# Side-chain swaps in a minibinder against a tetratricopeptide repeat protein

The target is a tetratricopeptide repeat protein from Rhodospirillales, possibly a single domain of it. Its site is mostly helical and mixes aromatic, aliphatic and positively charged side chains.

Target sequence: MERTAMLDEVDEGWLNRRYYGGDLPPEAERFLHLAAASHADAETAQRHLARAAELAPGHQLVDLGHYKFHFYKANLDTALHYGERMLGHAMAAIGLNHTDWRMVGNDHADFAGLEPAPRLFLFALTAVGYLHLRLGRLAEGREALNKVRDLDPKDRFGTTRLLAAADRHEAGRHEAGQDEAGPEDDA

Starting binder, 64 residues: MNREELYRLFLEVKSGEISLEEGFGYYYAFGAADFEDEDSELVKFFSSLSEEEKDELIDKALAR

The two are predicted to dock like this:
């Protein structure tokens, strides 16, 4: 309860806070905060995100801001695009530039531990898998989520529930005669 | 994900600005499921749901 009250104060005052220090310009960080504060006004939020991208093009935190905004607005294809960029940032953070995430395994990082980079990878891949499911791409979604489950045997990211839901959704599509969409999902 | 962003999402779920199934989607999409040691109201809220309620929310999200 105390933390809830503090977060209300922080939400109103966090526009000037430096949560993303390091190489993110302060002005770009300010625009990311403004975008988050304006999420109910899509046009304004998009302008702020565009300004952040001008100031720090390709920056991980700018891509994350775009990802969160488009996810919030249910622009699922666009959110997936930025989610895939986040997955790329995660692979770079564990030292795997230009590697297909399908090739990532326990010999590349300690995914069962608490280190930030392997956790970012599991987070981003879970998000990508979920978005694929939301877009009706069950094969792609399962592939991503199975990778997370293989690297996350304690199911910290909850992918078992998502995979079970994909199975139920698949069964419902077959029962309803929705097989026409299935063959295109195996790309 | 920082605590301020998670709390804002919780308030939006609580107020109804975001539907429950969308809010549970954020649970996965923003990494909330990995914050089991975090004192997050969003995580506490969704963790308090029954397994059946969680399954229903995901089924509803996929049907949209």
């Amino acid at each position: 309860m105390e933390r809830t009250a503090m977060l209300d104060e922080v939400d109103e005052g966090w526009l000037n806070r430096r949560y993303y220090g390091g190489d993110l310009p302060p002005e770009a960080e300010r625009f990311l905060h403004l975008a988050a504060a304006s999420h109910a006004d899509a046009e304004t939020a998009q302008r702020h995100l565009a300004r952040a991208a001008e100031l720090a093009p390709g920056h991980q935190l700018v891509d994350l801001g775009h990802y969160k905004f488009h996810f919030y607005k249910a622009n699922l294809d666009t959110a997936l695009h930025y989610g895939e960029r986040m997955l790329g940032h995660a692979m770079a953070a564990i030292g795997l530039n230009h590697t297909d995430w399908r090739m990532v395994g326990n010999d590349h990082a300690d995914f069962a531990g608490l280190e930030p980079a392997p956790r970012l990878f599991l987070f981003a891949l879970t998000a990508v898998g979920y978005l694929h499911l939301r877009l009706g791409r069950l094969a792609e979604g399962r592939e991503a989520l199975n990778k997370v489950r293989d690297l996350d045997p304690k199911d910290r990211f909850g992918t078992t529930r998502l995979l079970a839901a994909a199975d139920r959704h698949e069964a419902g599509r077959h029962e309803a005669g929705q097989d026409e969409a299935g063959p295109e999902d195996d790309a | 994900m920082n605590r301020e962003e998670l709390y804002r999402l919780f308030l939006e779920v609580k107020s109804g600005e975001i539907s429950l199934e969308e809010g549970f989607g954020y649970y996965y999409a923003f990494g909330a499921a990995d914050f089991e040691d975090e004192d997050s109201e969003l995580v506490k809220f969704f963790s308090s749901l029954s397994e059946e309620e969680k399954d229903e929310l995901i089924d509803k999200a996929l049907a949209r």

All structures and binding changes here are computed, not measured.

At the start, binder helix 2 lies against target Y67, F71, Y72 and L162, while helix 4 runs along target L133, R161 and A165. Helix 1 reaches target K68, and the loop after helix 2 meets target R119 and F157. Each step applies its swaps to the best design so far.

## Step 1: G25→N and D34→K

Introducing G25→N and D34→K is predicted to decrease affinity. In helix 2, N25 hydrogen-bonds to target Y130, which glycine only grazed. In the loop, K34 loses the aspartate's salt bridge to target R119 and its contact with F157, and the binder shifts. A lysine beside arginines is plausibly repelled, though either swap could be responsible.

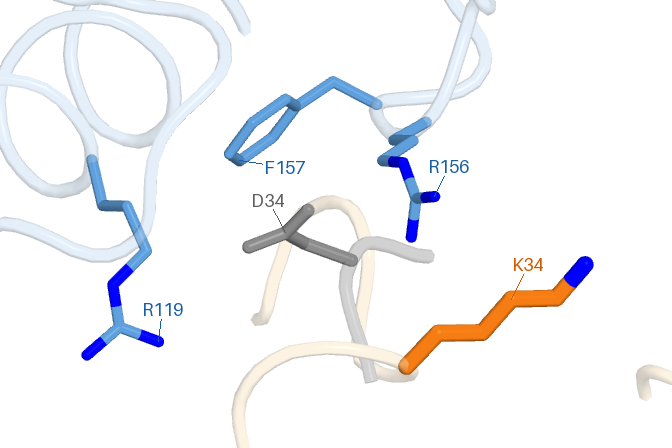
D34→K near target R119, R156 and F157, with the old side chain gray, the new one orange and target residues blue. Only one of the repeated predictions is pictured each time, with dashes for its possible hydrogen bonds; some don't hold up in repeat predictions, and the text doesn't count them.

## Step 2: Y28→F and A29→S

Compared with the best design so far, Y28→F with A29→S is predicted to reduce affinity. Both lie in helix 2. F28 keeps the tyrosine's contacts with target G158 and L162. S29 still touches target F71 but lacks the alanine's backbone hydrogen bond to target Y67. A polar hydroxyl may sit poorly among these rings.

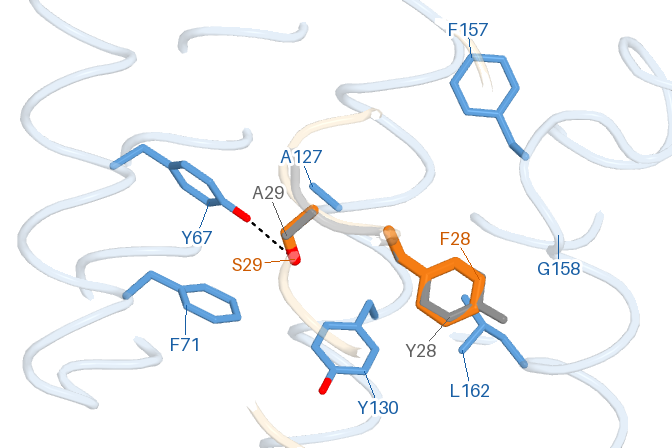
Y28→F and A29→S amid target Y67, F71, Y130, G158 and L162.

## Step 3: E5→D and D59→E

In the presence of E5→D and D59→E, predicted binding appears diminished. E59, in helix 4, retains the salt bridge to target R168. D5, in helix 1, loses the bridge to target K68 and merely brushes target A36, which suggests that aspartate is too short. Binder F30 and L62 also lose contact with target F71 and H169, respectively.

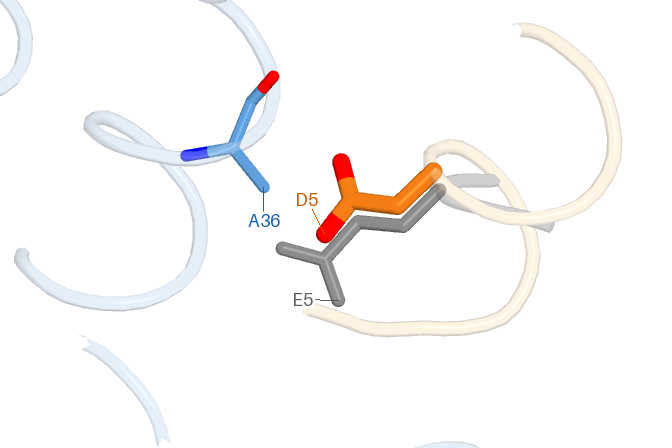
E5→D near target A36, with the old binder laid onto the new pose.

## Step 4: E5→L and K54→E

Introducing E5→L and K54→E sharply decreases predicted affinity. The binder can no longer be placed reliably, so its new contacts are unknown. Leucine cannot replace the salt bridge from E5 to target K68. K54, in helix 4, lay against the like-charged target R161, so glutamate might seem a better match, but the pairing hides its individual effect.

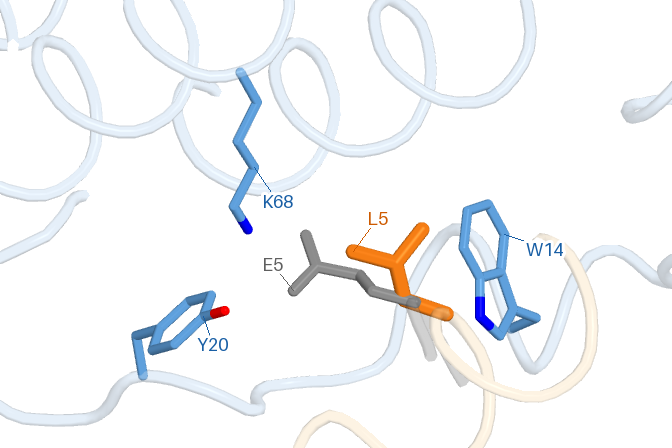
E5→L with target W14, Y20 and K68.

## Step 5: A33→V and D34→A

A33→V with D34→A is predicted to leave affinity about level with the best design so far. Both loop positions still rest against target F157. A34 trades the salt bridge to target R119 for a backbone hydrogen bond to the same residue, so the charge seems dispensable in this setting. The pair is not retained.

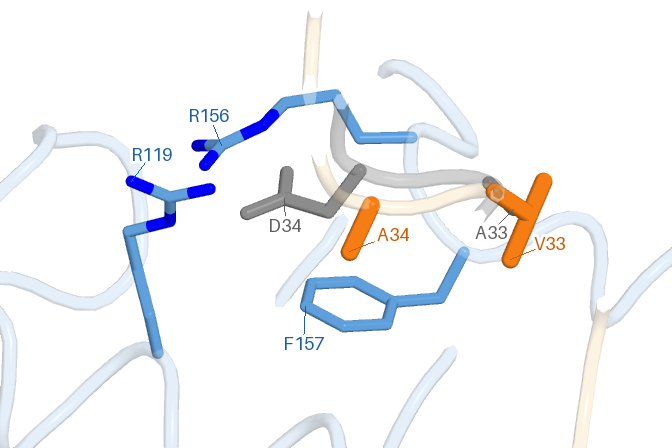
A33→V and D34→A beside target R119, R156 and F157.

## Step 6: R8→N and A61→Q

With R8→N and A61→Q present, modelled binding appears essentially unaffected. Helix 1 gives up the faint contacts of R8 with target A36 and H39. In helix 4, a hydrogen bond from Q61 to target Y130 replaces one from the A61 backbone to target R134. Gains and losses may cancel, and neither swap is kept.

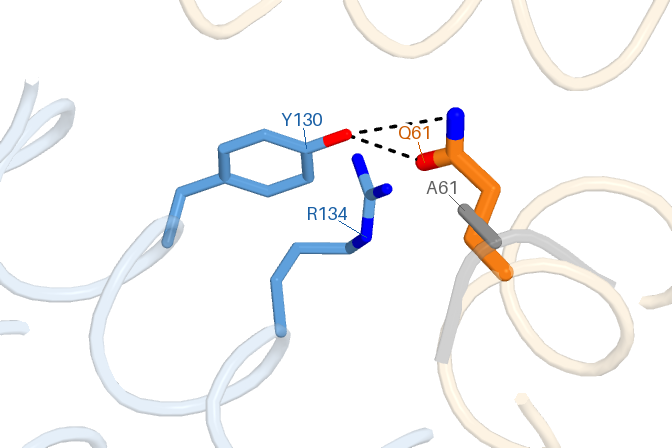
A61→Q next to target Y130 and R134.

## Step 7: E41→R and L62→K

Introducing E41→R and L62→K is predicted to decrease affinity greatly. No dependable placement of the binder emerges. E41, in helix 3, had no consistent target contact, whereas L62, in helix 4, nestled among target L133, R134, A165 and H169. The likelier cause is therefore the lysine, which brings positive charge to a partly nonpolar patch bordered by arginine.

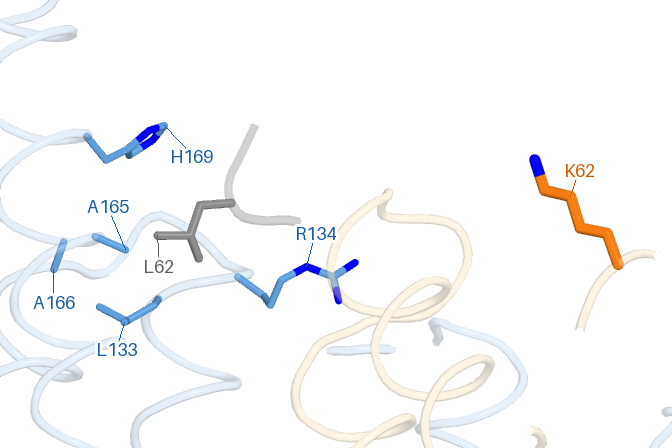
L62→K laid onto the earlier design's pose, with target L133, R134, A165, A166 and H169.

## Step 8: G25→L and F35→Y

Relative to the best design so far, G25→L with F35→Y is predicted to reduce affinity substantially. Loop position 35 stays clear of the target with either ring. L25 reaches target Y130 and L162, but the binder shifts, and A29 loses its backbone hydrogen bond to target Y67. Asparagine at 25 also came with a shift, suggesting that helix 2 needs glycine's small size to seat closely.

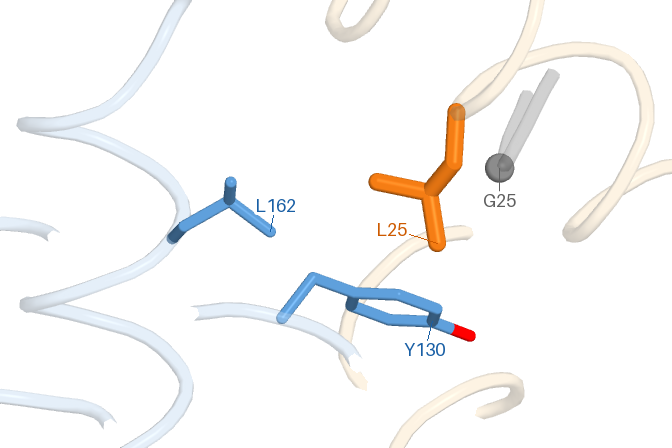
G25→L with target Y130 and L162.

## Step 9: E4→N and E22→F

In the presence of E4→N and E22→F, predicted binding appears much diminished. N4, in helix 1, loses marginal contacts with target V10 and D11. F22, in helix 2, just reaches target Y130, where glutamate made no lasting contact. The binder adopts a different pose, and these small contact changes do not explain why.

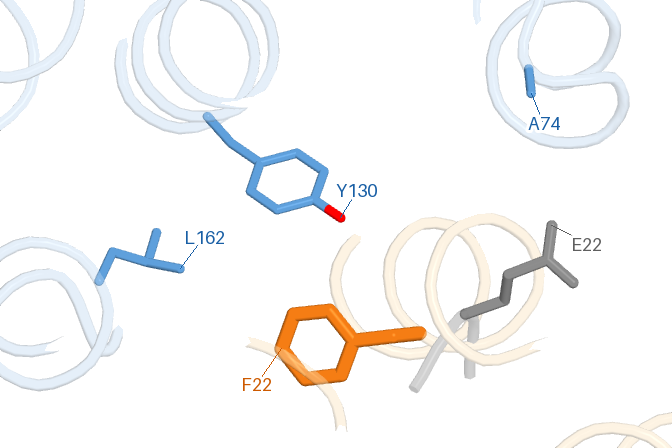
E22→F with target A74, Y130 and L162.

## Step 10: E5→I and E12→Q

Introducing E5→I and E12→Q into helix 1 decreases computed affinity. Q12 stays against target Y72 and adds a hydrogen bond to it, but I5 loses the salt bridge to target K68. The binder shifts, and helix 2 loses contacts with target Y67 and F71. Every replacement of E5 so far has accompanied a decline, consistent with a need for both its charge and its reach.

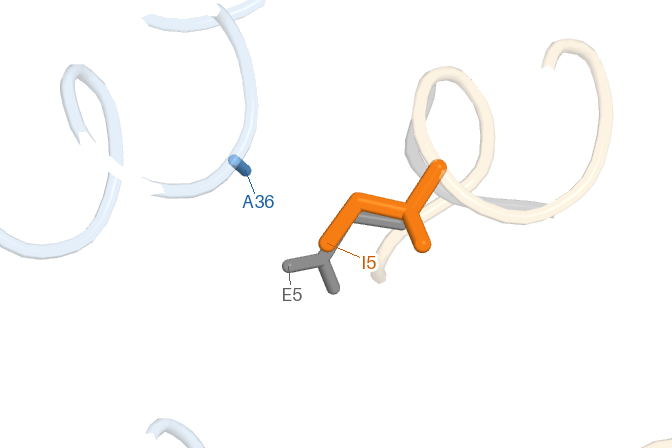
E5→I near target A36, with the old binder laid onto the new pose.

## Step 11: F24→W and D39→E

Against the best design so far, F24→W with D39→E is predicted to reduce affinity. F24, in helix 2, lay against target R161, which the tryptophan only skims. Loop position 39 has no stable target contact before or after. The larger ring may fit less well, although the contacts offer little explanation.

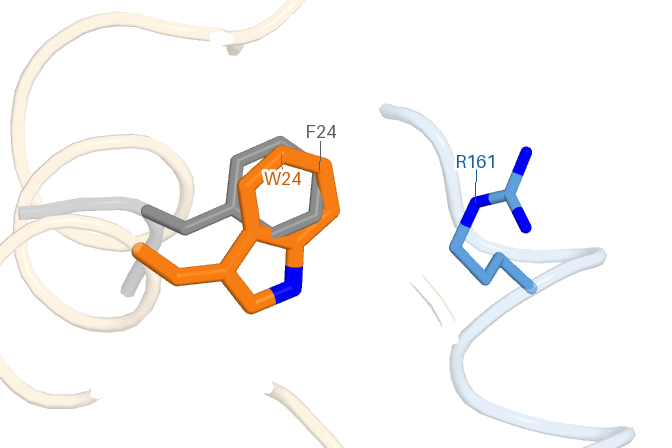
F24→W beside target R161.

## Step 12: A29→I and D55→Y

With A29→I and D55→Y present, modelled binding appears severely diminished. The binder's position becomes too uncertain to assign contacts. A29 sat close against target Y67 and F71, where a branched side chain probably clashes. Tyrosine at 55 also removes a salt bridge from helix 4 to target R161. Either change could account for the loss.

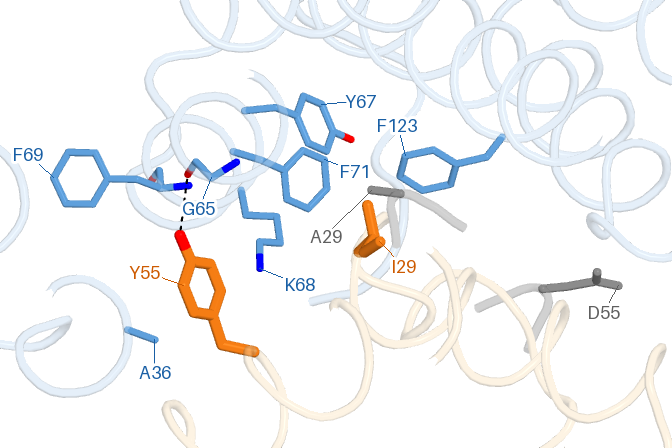
The A29→I and D55→Y variant, with target residues including Y67, K68, F71 and F123.

## Step 13: D34→A and R64→K

Introducing D34→A and R64→K is predicted to increase affinity. A34 keeps the contact with target F157 without the salt bridge to R119. At the C-terminus, R64 sat near the like-charged target R134, whereas K64 makes no persistent contact. Relief of that repulsion is a plausible cause, since D34→A brought no gain in step 5, but neither swap is tested alone. Both are carried forward.

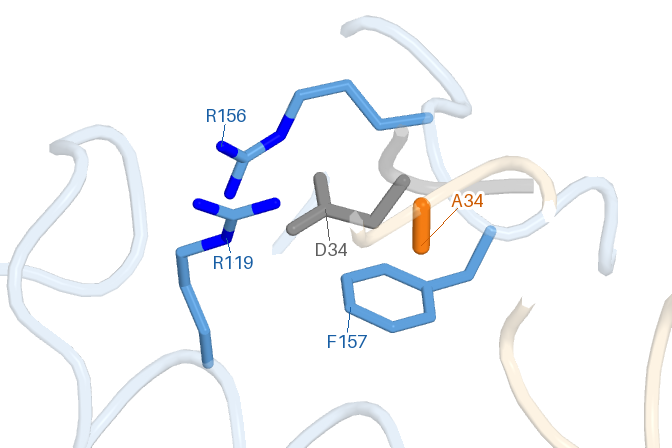
D34→A with target R119, R156 and F157.

## Step 14: E36→D and L62→W

Compared with this new best design, E36→D with L62→W is predicted to reduce affinity. Loop residue 36 loses a glancing contact with target R119. W62 keeps the leucine's partners, target L133, A165 and H169, and adds L138 and A166. However, binder I58, Y28 and E12 part from target A165, Y130 and Y72, respectively. The bulky ring may gain local contact at the expense of the overall fit.

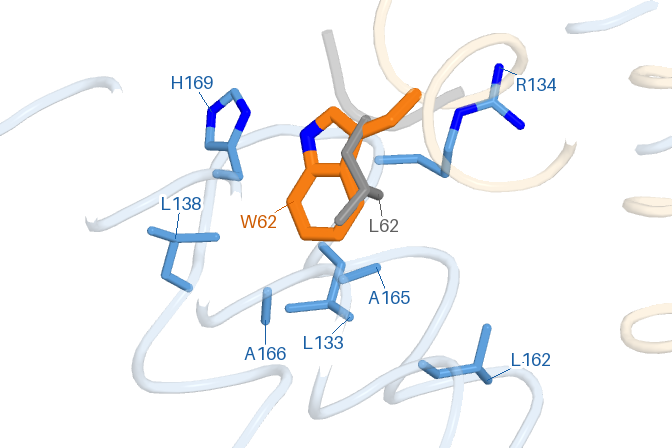
L62→W among target L133, L138, A165, A166 and H169.

## Step 15: L9→I and E51→D

In the presence of L9→I and E51→D, predicted binding appears enhanced. In helix 1, I9 settles against target Y72, which leucine scarcely reached. In helix 4, D51 keeps the salt bridge to target R161, though the backbone hydrogen bond is lost. Binder D59 gains a hydrogen bond to target H169, and A34 and A61 gain contact with target R156 and R134, respectively. Closer nonpolar contact at Y72 may contribute, but the credit belongs to the pair, and both swaps are kept.

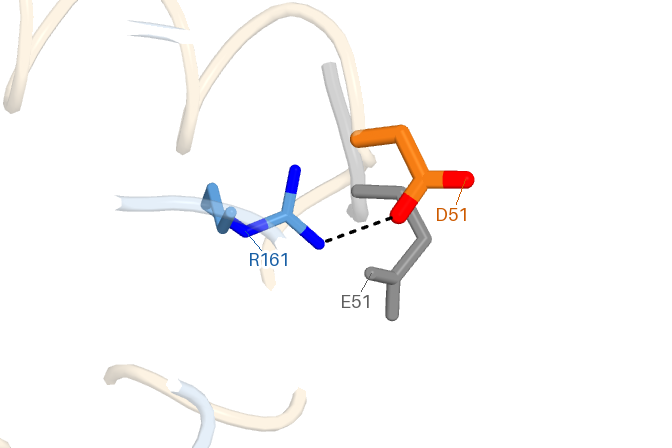
E51→D beside target R161.

## Step 16: E12→M and A34→D

Introducing E12→M and A34→D decreases predicted affinity. M12 touches target H39 and Y72 but cannot keep the hydrogen bond that E12 now makes to Y72. D34 recovers the salt bridge to target R119 and loses contact with R156. The binder shifts, separating Y26 from target Y72 and A61 from target R134. Losing the polar group at 12 may unsettle the fit.

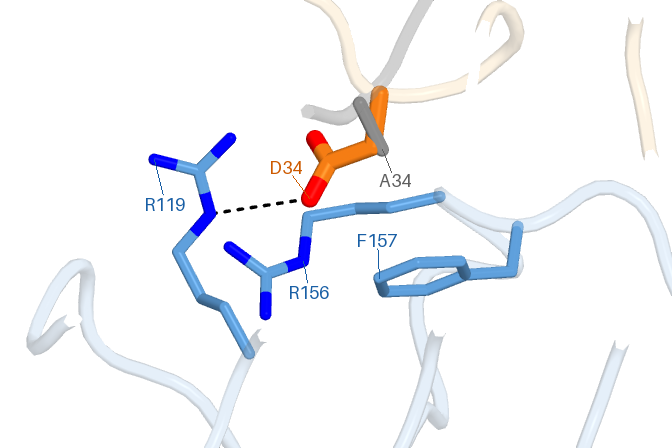
A34→D with target R119, R156 and F157.

## Step 17: A34→D and F35→S

A34→D with F35→S is predicted to roughly preserve the affinity of the best design so far. D34 forms salt bridges to target R119 and R156, while S35 gives up the ring's contact with R119. These loop changes may offset each other, and neither is kept. Aspartate at 34 is tolerated here, which points toward E12→M as the likelier liability in step 16.

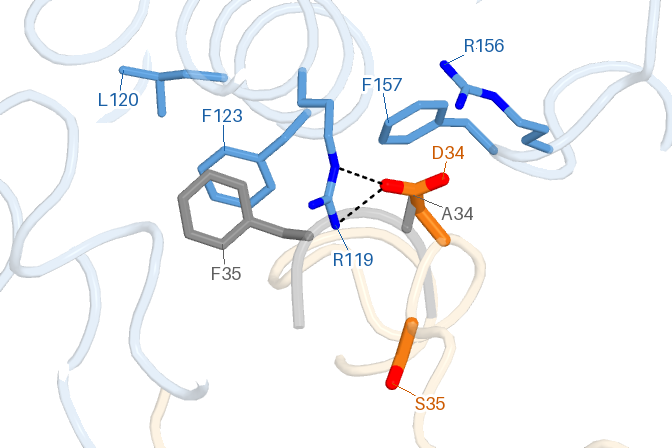
A34→D and F35→S with target R119, L120, F123, R156 and F157.

## The resulting design

The best design overall comes from step 15 and carries L9→I, D34→A, E51→D and R64→K. Its interface is modelled with confidence, and it is predicted to bind more tightly than the starting binder.

Final sequence: MNREELYRIFLEVKSGEISLEEGFGYYYAFGAAAFEDEDSELVKFFSSLSDEEKDELIDKALAK

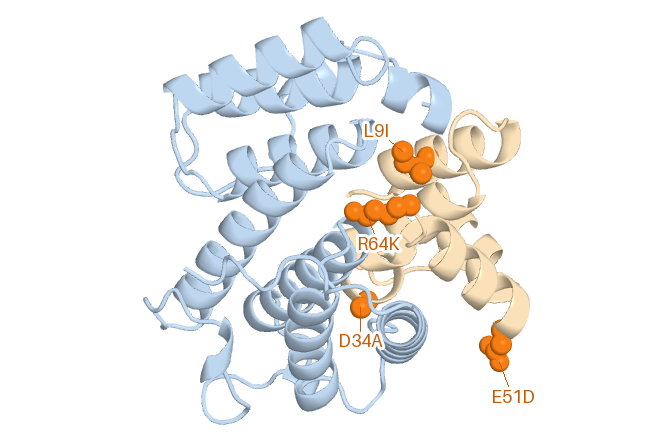
The final complex, with the target pale blue, the binder pale orange and side chains that differ from the start as orange spheres.

## What the target wants from a binder

Because all swaps came in pairs, preferences at single positions are inferences. The predictions favor a closely seated helix 2, with small G25 and A29 and aromatic Y26, Y28 and F30 covering target Y67, F71, Y72, Y130 and L162. Target Y72 also suits a branched nonpolar residue at binder position 9 and a hydrogen-bonding one at 12. In helix 4, medium-sized aliphatic I58 and L62 fit the patch around target L133, L162 and A165.

Around these contacts, the predictions favor acids facing the target's positive charges: glutamate at binder position 5 for target K68, and aspartates at 51 and 55 for target R161 and at 59 for target R168. Binder position 34 accepts alanine or aspartate against target F157.

The predictions disfavor larger side chains at binder positions 25 and 29, shorter or uncharged ones at 5, lysine at 34 or 62, and tryptophan at 24 or 62. New contacts tend not to pay when they displace the existing fit.